Mutating a nanobody against a DUF1801 domain-containing protein

The target is a bacterial DUF1801 domain-containing protein: MSASPIDTYLAALPEVPRATLEQLRRDILAVVPDAEEGMSYSVPAFRLDGKLIAGFSAAKGHLSYLPHSGTVLAGMPAEALAGYTWSKGALKFALDAPLPRELVERLIAARRAELGVAGADGTRPG

The starting binder is a nanobody, numbered sequentially along its chain: EVQLVESGGGLVQAGGSLRLSCVASGISASIDFAAWYRQPPGNERDWVATIFGKYAVYADSVKGRFTVSRDNAKNTLYLQMNSLEPEDTATYYCWDFKRRIWGQGTLVTVSS

All structures and binding outcomes here are computed predictions, not measurements.

Mutant 1. Problem: Are F52→Y and Y55→W together predicted to hold the target more firmly than the starting design? Solution: No, far less firmly. In the binder's CDR2, F52 rests against target helix residues A113 and E114, while Y55 lies along target loop residues G116, R124 and P125. The mutant has no reliable pose. Both side chains grow, so crowding is plausible, but neither can be blamed alone. The starting design remains the running best.

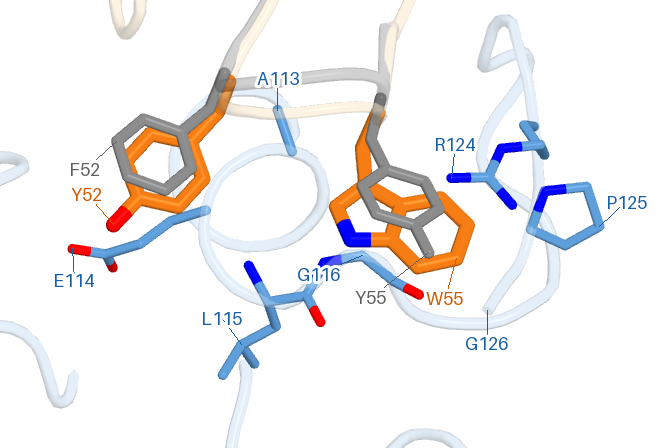
F52→Y and Y55→W overlaid on the earlier pose near target A113, E114, G116 and R124, with old side chains gray, new ones orange and target residues blue. In every panel, a dashed line is a polar contact in that particular model; the text counts only contacts that most of the models share.

Mutant 2. Problem: If I introduce Y55→F and A56→T, does predicted binding go down? Solution: Yes, it drops sharply. Binder Y55 loses its hydroxyl, and its CDR2 neighbor A56, which only grazes target A120, G122 and T123, gains a branched side chain. No dependable complex emerges to show which change matters, and both are discarded.

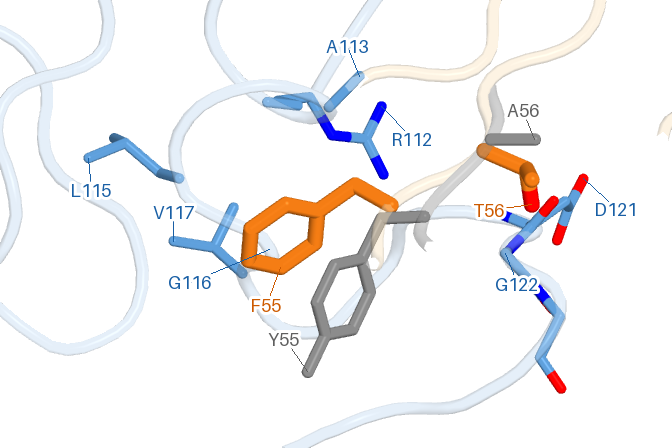
Y55→F and A56→T overlaid on the earlier pose near target G116, G122 and T123.

Mutant 3. Problem: Would you expect Y55→N to loosen the binder's modelled hold? Solution: No, it tightens it. The tyrosine lies against target G116, R124 and P125. The shorter asparagine sits against target A113 and G116 and hydrogen-bonds to the A113 backbone, suggesting that a compact polar group suits this helix end. Elsewhere, binder R45 gains a backbone hydrogen bond to target R106, and binder W102 gains a hydrogen bond to target E79. This becomes the running best.

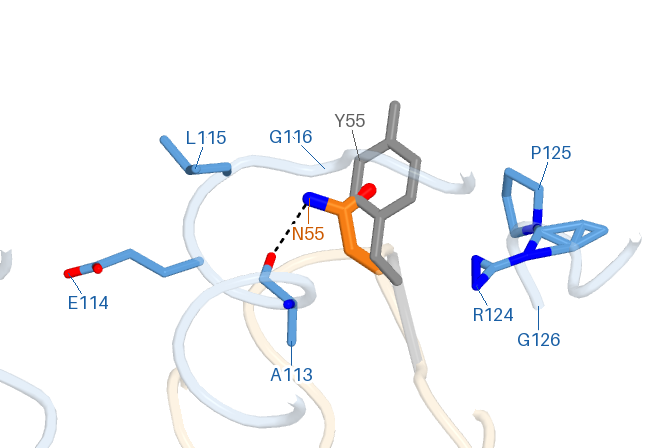
Y55→N with target A113, G116, R124 and P125.

Mutant 4. Problem: Is F52→W an upgrade over the running best for predicted binding? Solution: No, it is a large downgrade. The phenylalanine covers target A113 and E114, and with tryptophan the binder finds no convincing placement. The larger ring may not fit against the helix, a reading consistent with the tyrosine in mutant 1. F52 stays.

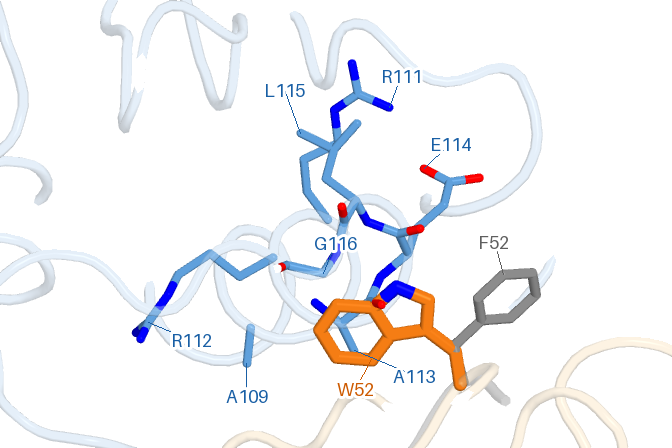
F52→W overlaid on the earlier pose near target A113 and E114.

Mutant 5. Problem: Going by the predictions, is R100→Y something I'd regret ordering? Solution: Probably; binding gets worse. In the binder's CDR3, R100 hydrogen-bonds to the backbone of target A74 and M76. The mutant adopts a different pose, with the tyrosine against target A109 and R112. Arginine's long reach and multiple hydrogen-bond donors may help fix the original orientation, so R100 is kept.

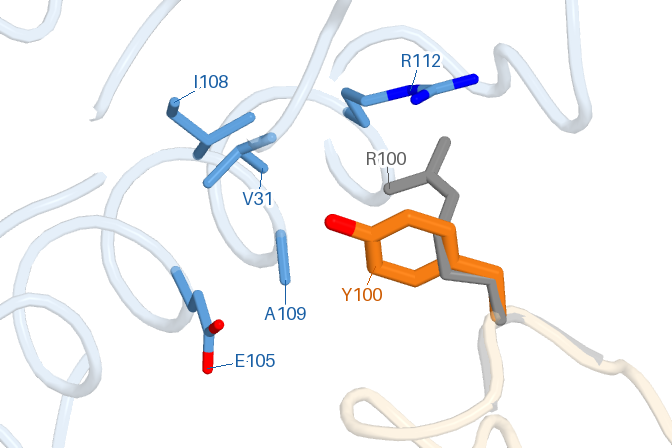
R100→Y, with the old binder overlaid on the new pose, near target A109 and R112.

Mutant 6. Problem: Compared with the running best, does the N55→G version have improved predicted binding? Solution: No, binding declines steeply. Binder N55 touches target A113 and G116 and hydrogen-bonds to the A113 backbone. Glycine has no side chain to do either, and the pose becomes uncertain. The benefit of asparagine therefore seems to involve its amide, beyond simply removing a bulky ring. N55 stays.

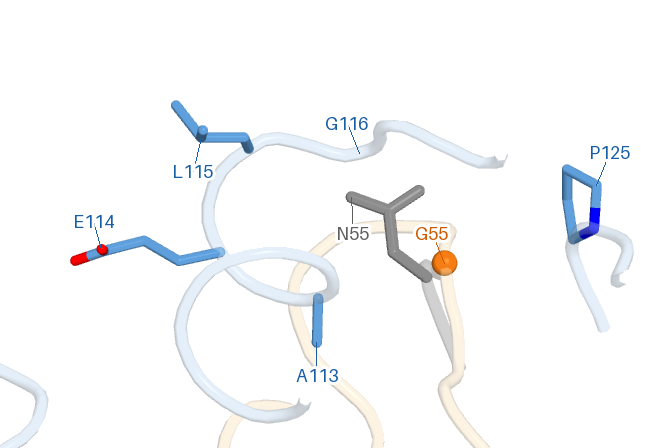
N55→G overlaid on the earlier pose near target A113 and G116.

Mutant 7. Problem: Do Y58→L and W95→F leave the target bound more firmly in the model? Solution: No, much less firmly. Binder Y58, in CDR2, only brushes target T123. Binder W95, in CDR3, hydrogen-bonds to the backbone of target G75 and leans on M76 and P77. No trustworthy pose remains. Phenylalanine lacks tryptophan's ring NH, a plausible cause, although the pairing prevents a firm assignment. Neither mutation is kept.

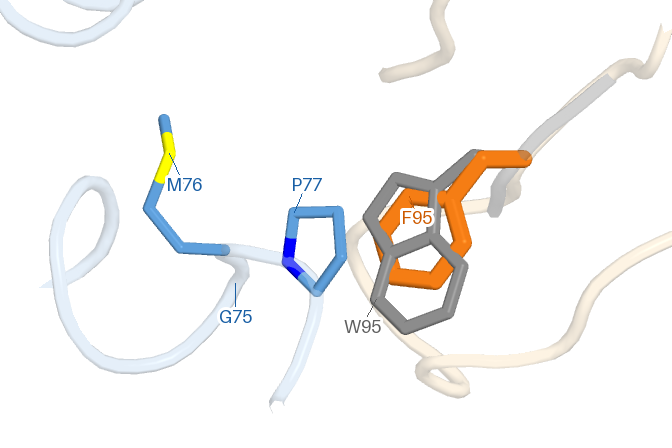
W95→F with target G75, M76 and P77.

Mutant 8. Problem: If I introduce R100→W, does computed binding go down? Solution: Yes, by a wide margin. Binder R100 reaches the backbone of target A74 and M76, whereas the tryptophan mutant settles into no clear pose. As with tyrosine, a rigid ring seems a poor substitute for a flexible, charged hydrogen-bond donor. The running best is unchanged.

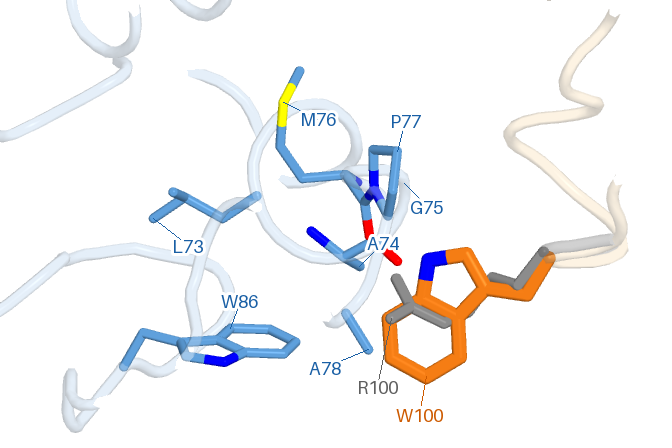
R100→W overlaid on the earlier pose near target A74, G75 and M76.

Mutant 9. Problem: Would you expect T50→M to loosen the predicted hold? Solution: Yes, it loosens greatly. Binder T50, in CDR2, makes light contact with target A109, A110 and A113, and methionine yields no credible complex. Light contact need not mean spare room: these alanines probably let the helix approach too closely for a long side chain. T50 is retained.

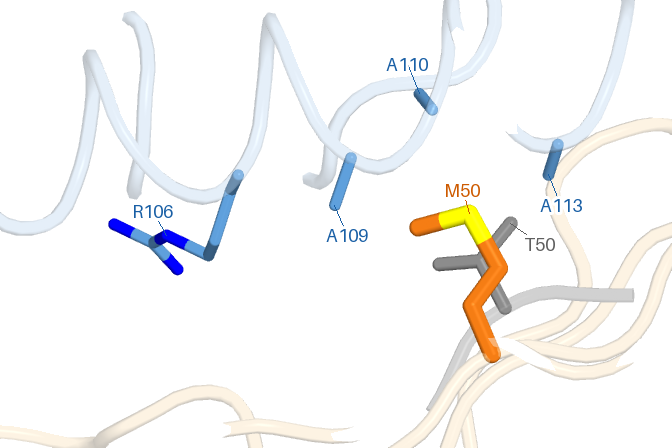
T50→M with target A109, A110 and A113.

Mutant 10. Problem: Is A59→R with F97→L a predicted upgrade over the running best? Solution: No, it is a major downgrade. Binder A59, in CDR2, just reaches target E105, while F97, in CDR3, lies against target G75, M76 and A110. Arginine could in principle pair with the glutamate, but no reliable pose supports that. The two effects cannot be separated, and both mutations are dropped.

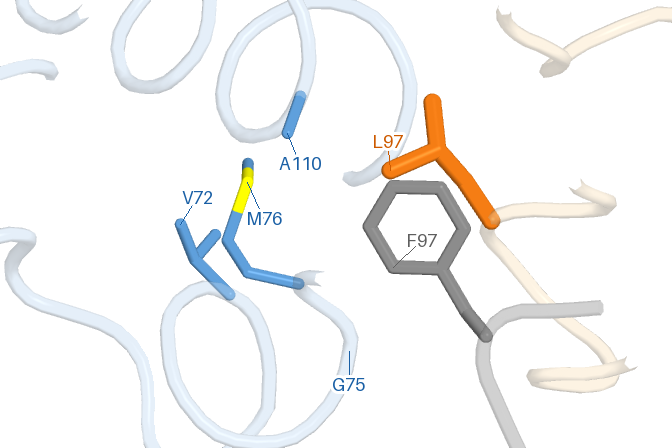
F97→L with target G75, M76 and A110.

Mutant 11. Problem: Would the model have me regret ordering F33→A? Solution: Probably; predicted binding gets much worse. In the binder's CDR1, F33 spans target loop residue T71 and helix residue A110. With alanine, the docking is unresolved. A methyl group presumably cannot bridge these two parts of the target, so F33 stays.

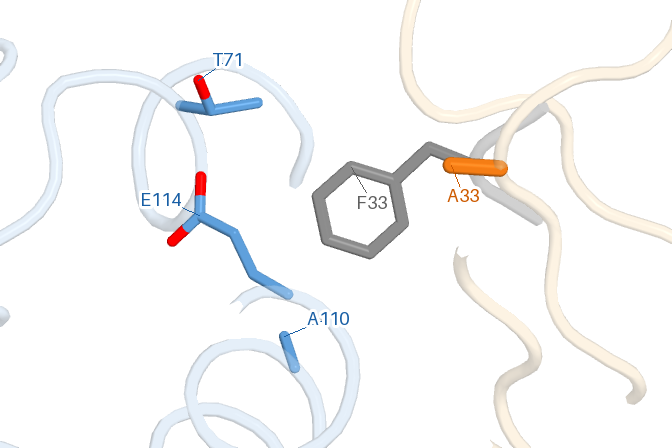
F33→A overlaid on the earlier pose near target T71, A110 and E114.

Mutant 12. Problem: Does the version with A59→R and W95→F have better predicted binding than the running best? Solution: No, binding declines severely. Binder A59 skims target E105, and W95 engages target G75, M76 and P77, but the mutant cannot be placed with confidence. Each mutation has now fared badly with two different partners. Losing the tryptophan's hydrogen bond remains a reasonable suspect, though neither change is isolated. Both are set aside.

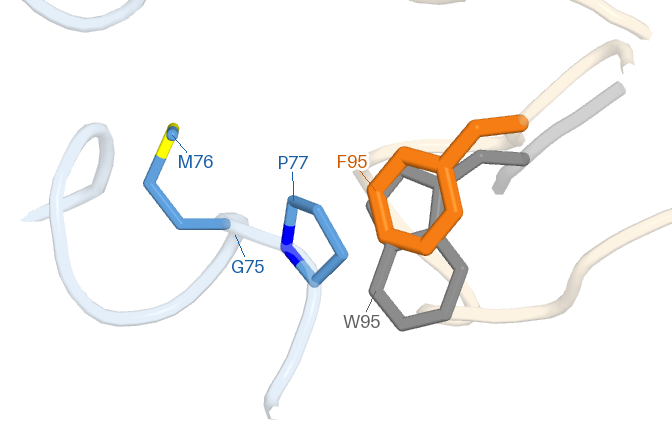
W95→F beside target G75, M76 and P77.

Mutant 13. Problem: Is F33→L predicted to leave the target bound more firmly? Solution: No, far less firmly. Binder F33 contacts target T71 and A110, and leucine gives no stable placement despite preserving hydrophobic character. Taken with the alanine result, this suggests that the site needs the breadth or flat shape of the ring. F33 is kept.

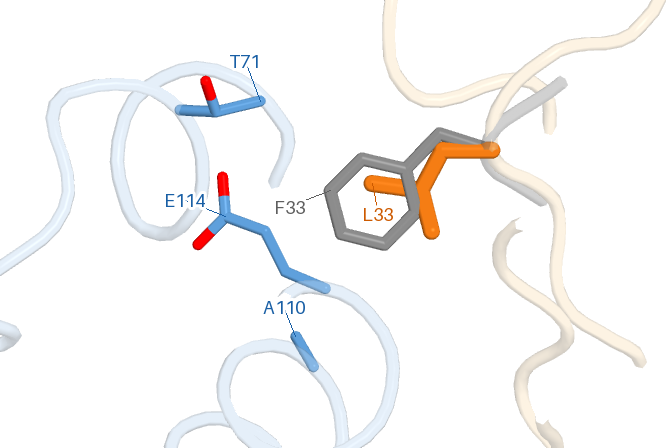
F33→L overlaid on the earlier pose near target T71 and A110.

Mutant 14. Problem: If I introduce N55→A and V57→Y, does modelled binding go down? Solution: Yes, it falls a long way. Alanine removes the hydrogen bond from binder N55 to target A113. Tyrosine adds bulk where binder V57, also in CDR2, nestles against target A109, R112 and A113. Either could explain the lack of a dependable pose, and neither is carried forward.

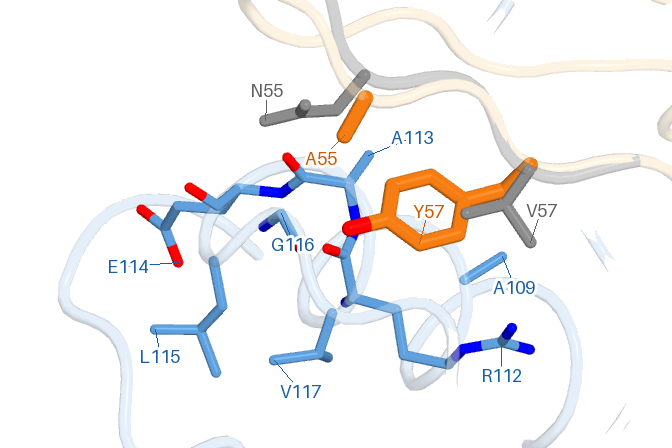
N55→A and V57→Y overlaid on the earlier pose near target A109, R112, A113 and G116.

Mutant 15. Problem: Would you expect V57→D to loosen the computed hold? Solution: Yes, it loosens drastically. Binder V57 sits against target A109, R112 and A113. The arginine might seem to invite an acid, but aspartate produces no convincing complex. Burying a charge against two alanines probably costs more than any salt bridge repays. V57 stays.

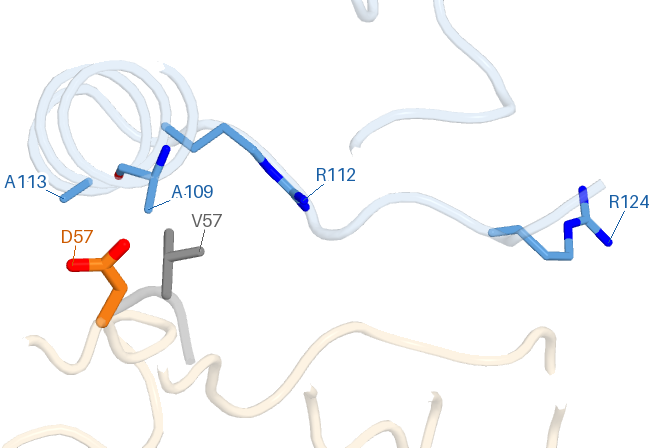
V57→D with target A109, R112 and A113.

Mutant 16. Problem: Is V57→I an upgrade for predicted binding? Solution: No, it is a steep downgrade. Isoleucine keeps valine's branching and nonpolar character and adds just one carbon, yet the pose becomes unreliable. The old contacts with target A109, R112 and A113 do not explain so large an effect, unless the fit is very tight. Valine is retained.

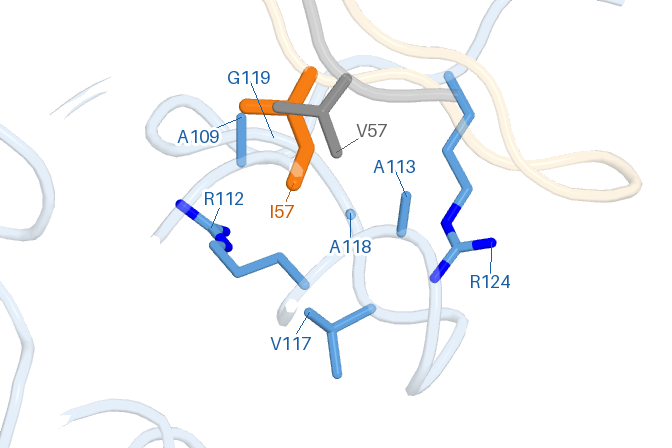
V57→I with target A109, R112, A113 and V117.

Mutant 17. Problem: Is V57→F an order I'd regret, judging by the model? Solution: Probably; predicted binding is far worse. A ring replaces the small side chain facing target A109, R112 and A113, and no clear pose results. All the substitutions at binder position 57 fit one inference: the spot calls for a side chain both small and nonpolar. The running best stands.

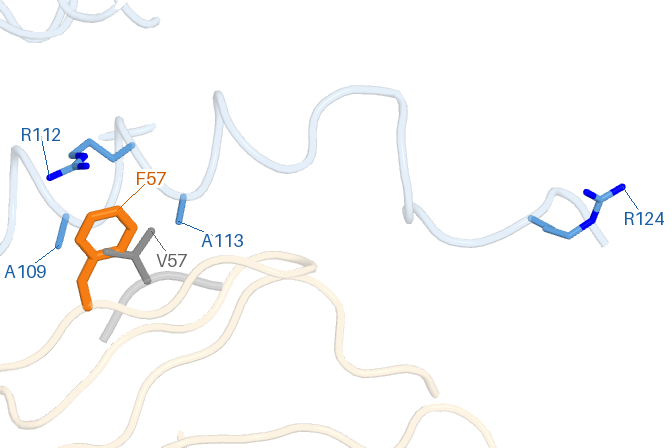
V57→F with target A109, R112 and R124.

Mutant 18. Problem: Compared with the running best, does the Y58→M version have improved predicted binding? Solution: Yes, binding improves. Binder Y58 only grazes target T123, and the methionine makes no lasting contact with the target. Binder R45 also loses its backbone hydrogen bond to target R106. These contacts do not explain the gain, which may be indirect. This mutant, carrying N55 and M58, becomes the running best.

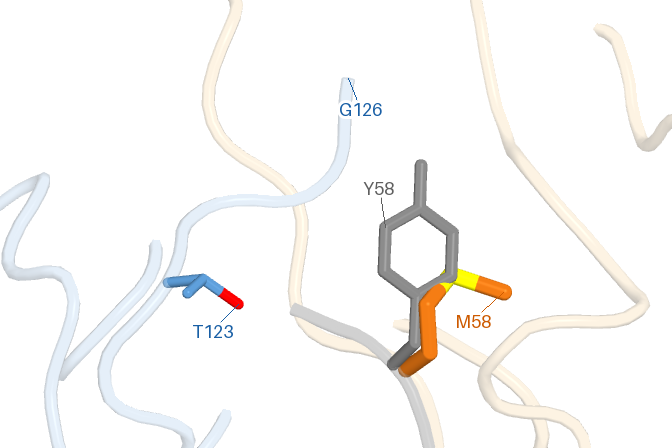
Y58→M with target T123 and G126.

Mutant 19. Problem: Are F97→S and K98→R together predicted to hold the target more firmly than the running best? Solution: Yes, more firmly. In the binder's CDR3, F97 lies against target G75, M76 and A110, while serine keeps the G75 contact and hydrogen-bonds to its backbone. Binder K98 has no persistent target contact, and arginine just reaches target T71. Binder F33 now touches target G75 and binder F52 touches target T71, though binder N55 loses target G116. A small polar residue may let the neighboring rings settle closer, but neither mutation can claim the gain alone. Both are kept.

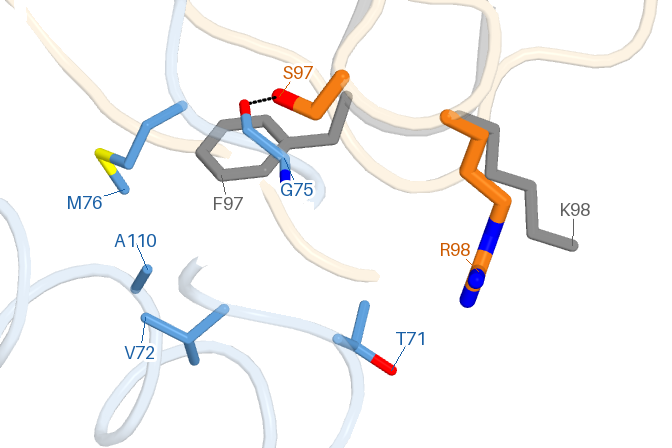
F97→S and K98→R with target T71, G75, M76 and A110.

The best design overall carries Y55→N, Y58→M, F97→S and K98→R. It has a confidently modelled interface and is predicted to bind far better than the starting design.

Its sequence is: EVQLVESGGGLVQAGGSLRLSCVASGISASIDFAAWYRQPPGNERDWVATIFGKNAVMADSVKGRFTVSRDNAKNTLYLQMNSLEPEDTATYYCWDSRRRIWGQGTLVTVSS

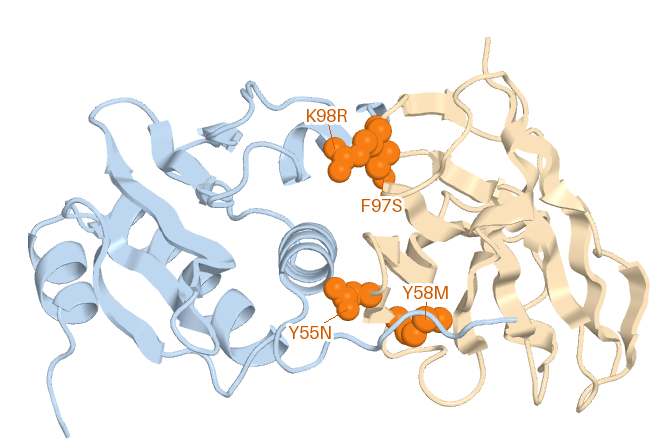
The whole final complex, with the target pale blue, the binder pale orange and the side chains that differ from the start as orange spheres.

The predictions favor a close, mostly nonpolar fit along the target helix from E105 to E114. Binder F33 and F52 reach from this helix to target T71, and both do best as phenylalanine. Binder T50 and V57 face its alanines and do best left small. At the helix end, the predictions favor asparagine at binder position 55, hydrogen-bonded to the backbone of target A113.

Along target A74 to M76, they favor side chains that can hydrogen-bond to exposed backbone: binder R100, W95 and S97, although the last two are only varied alongside other mutations. Binder M58 is favored for unclear reasons, and R98 comes as the partner of S97.

Other contacts appear in the final model but go untested by mutation. In the binder's framework, Y37, W47 and W102 cover target P77, E79, E105, R106 and A109, and R45 forms a salt bridge with target E79. The target's tail, from D121 to R124, makes hydrogen bonds involving its backbone with binder K54, A56, V68 and S69.

The predictions argue against extra bulk at binder positions 50, 52 and 57, an acid at 57, smaller side chains at 33, glycine at 55 and aromatic rings at 100.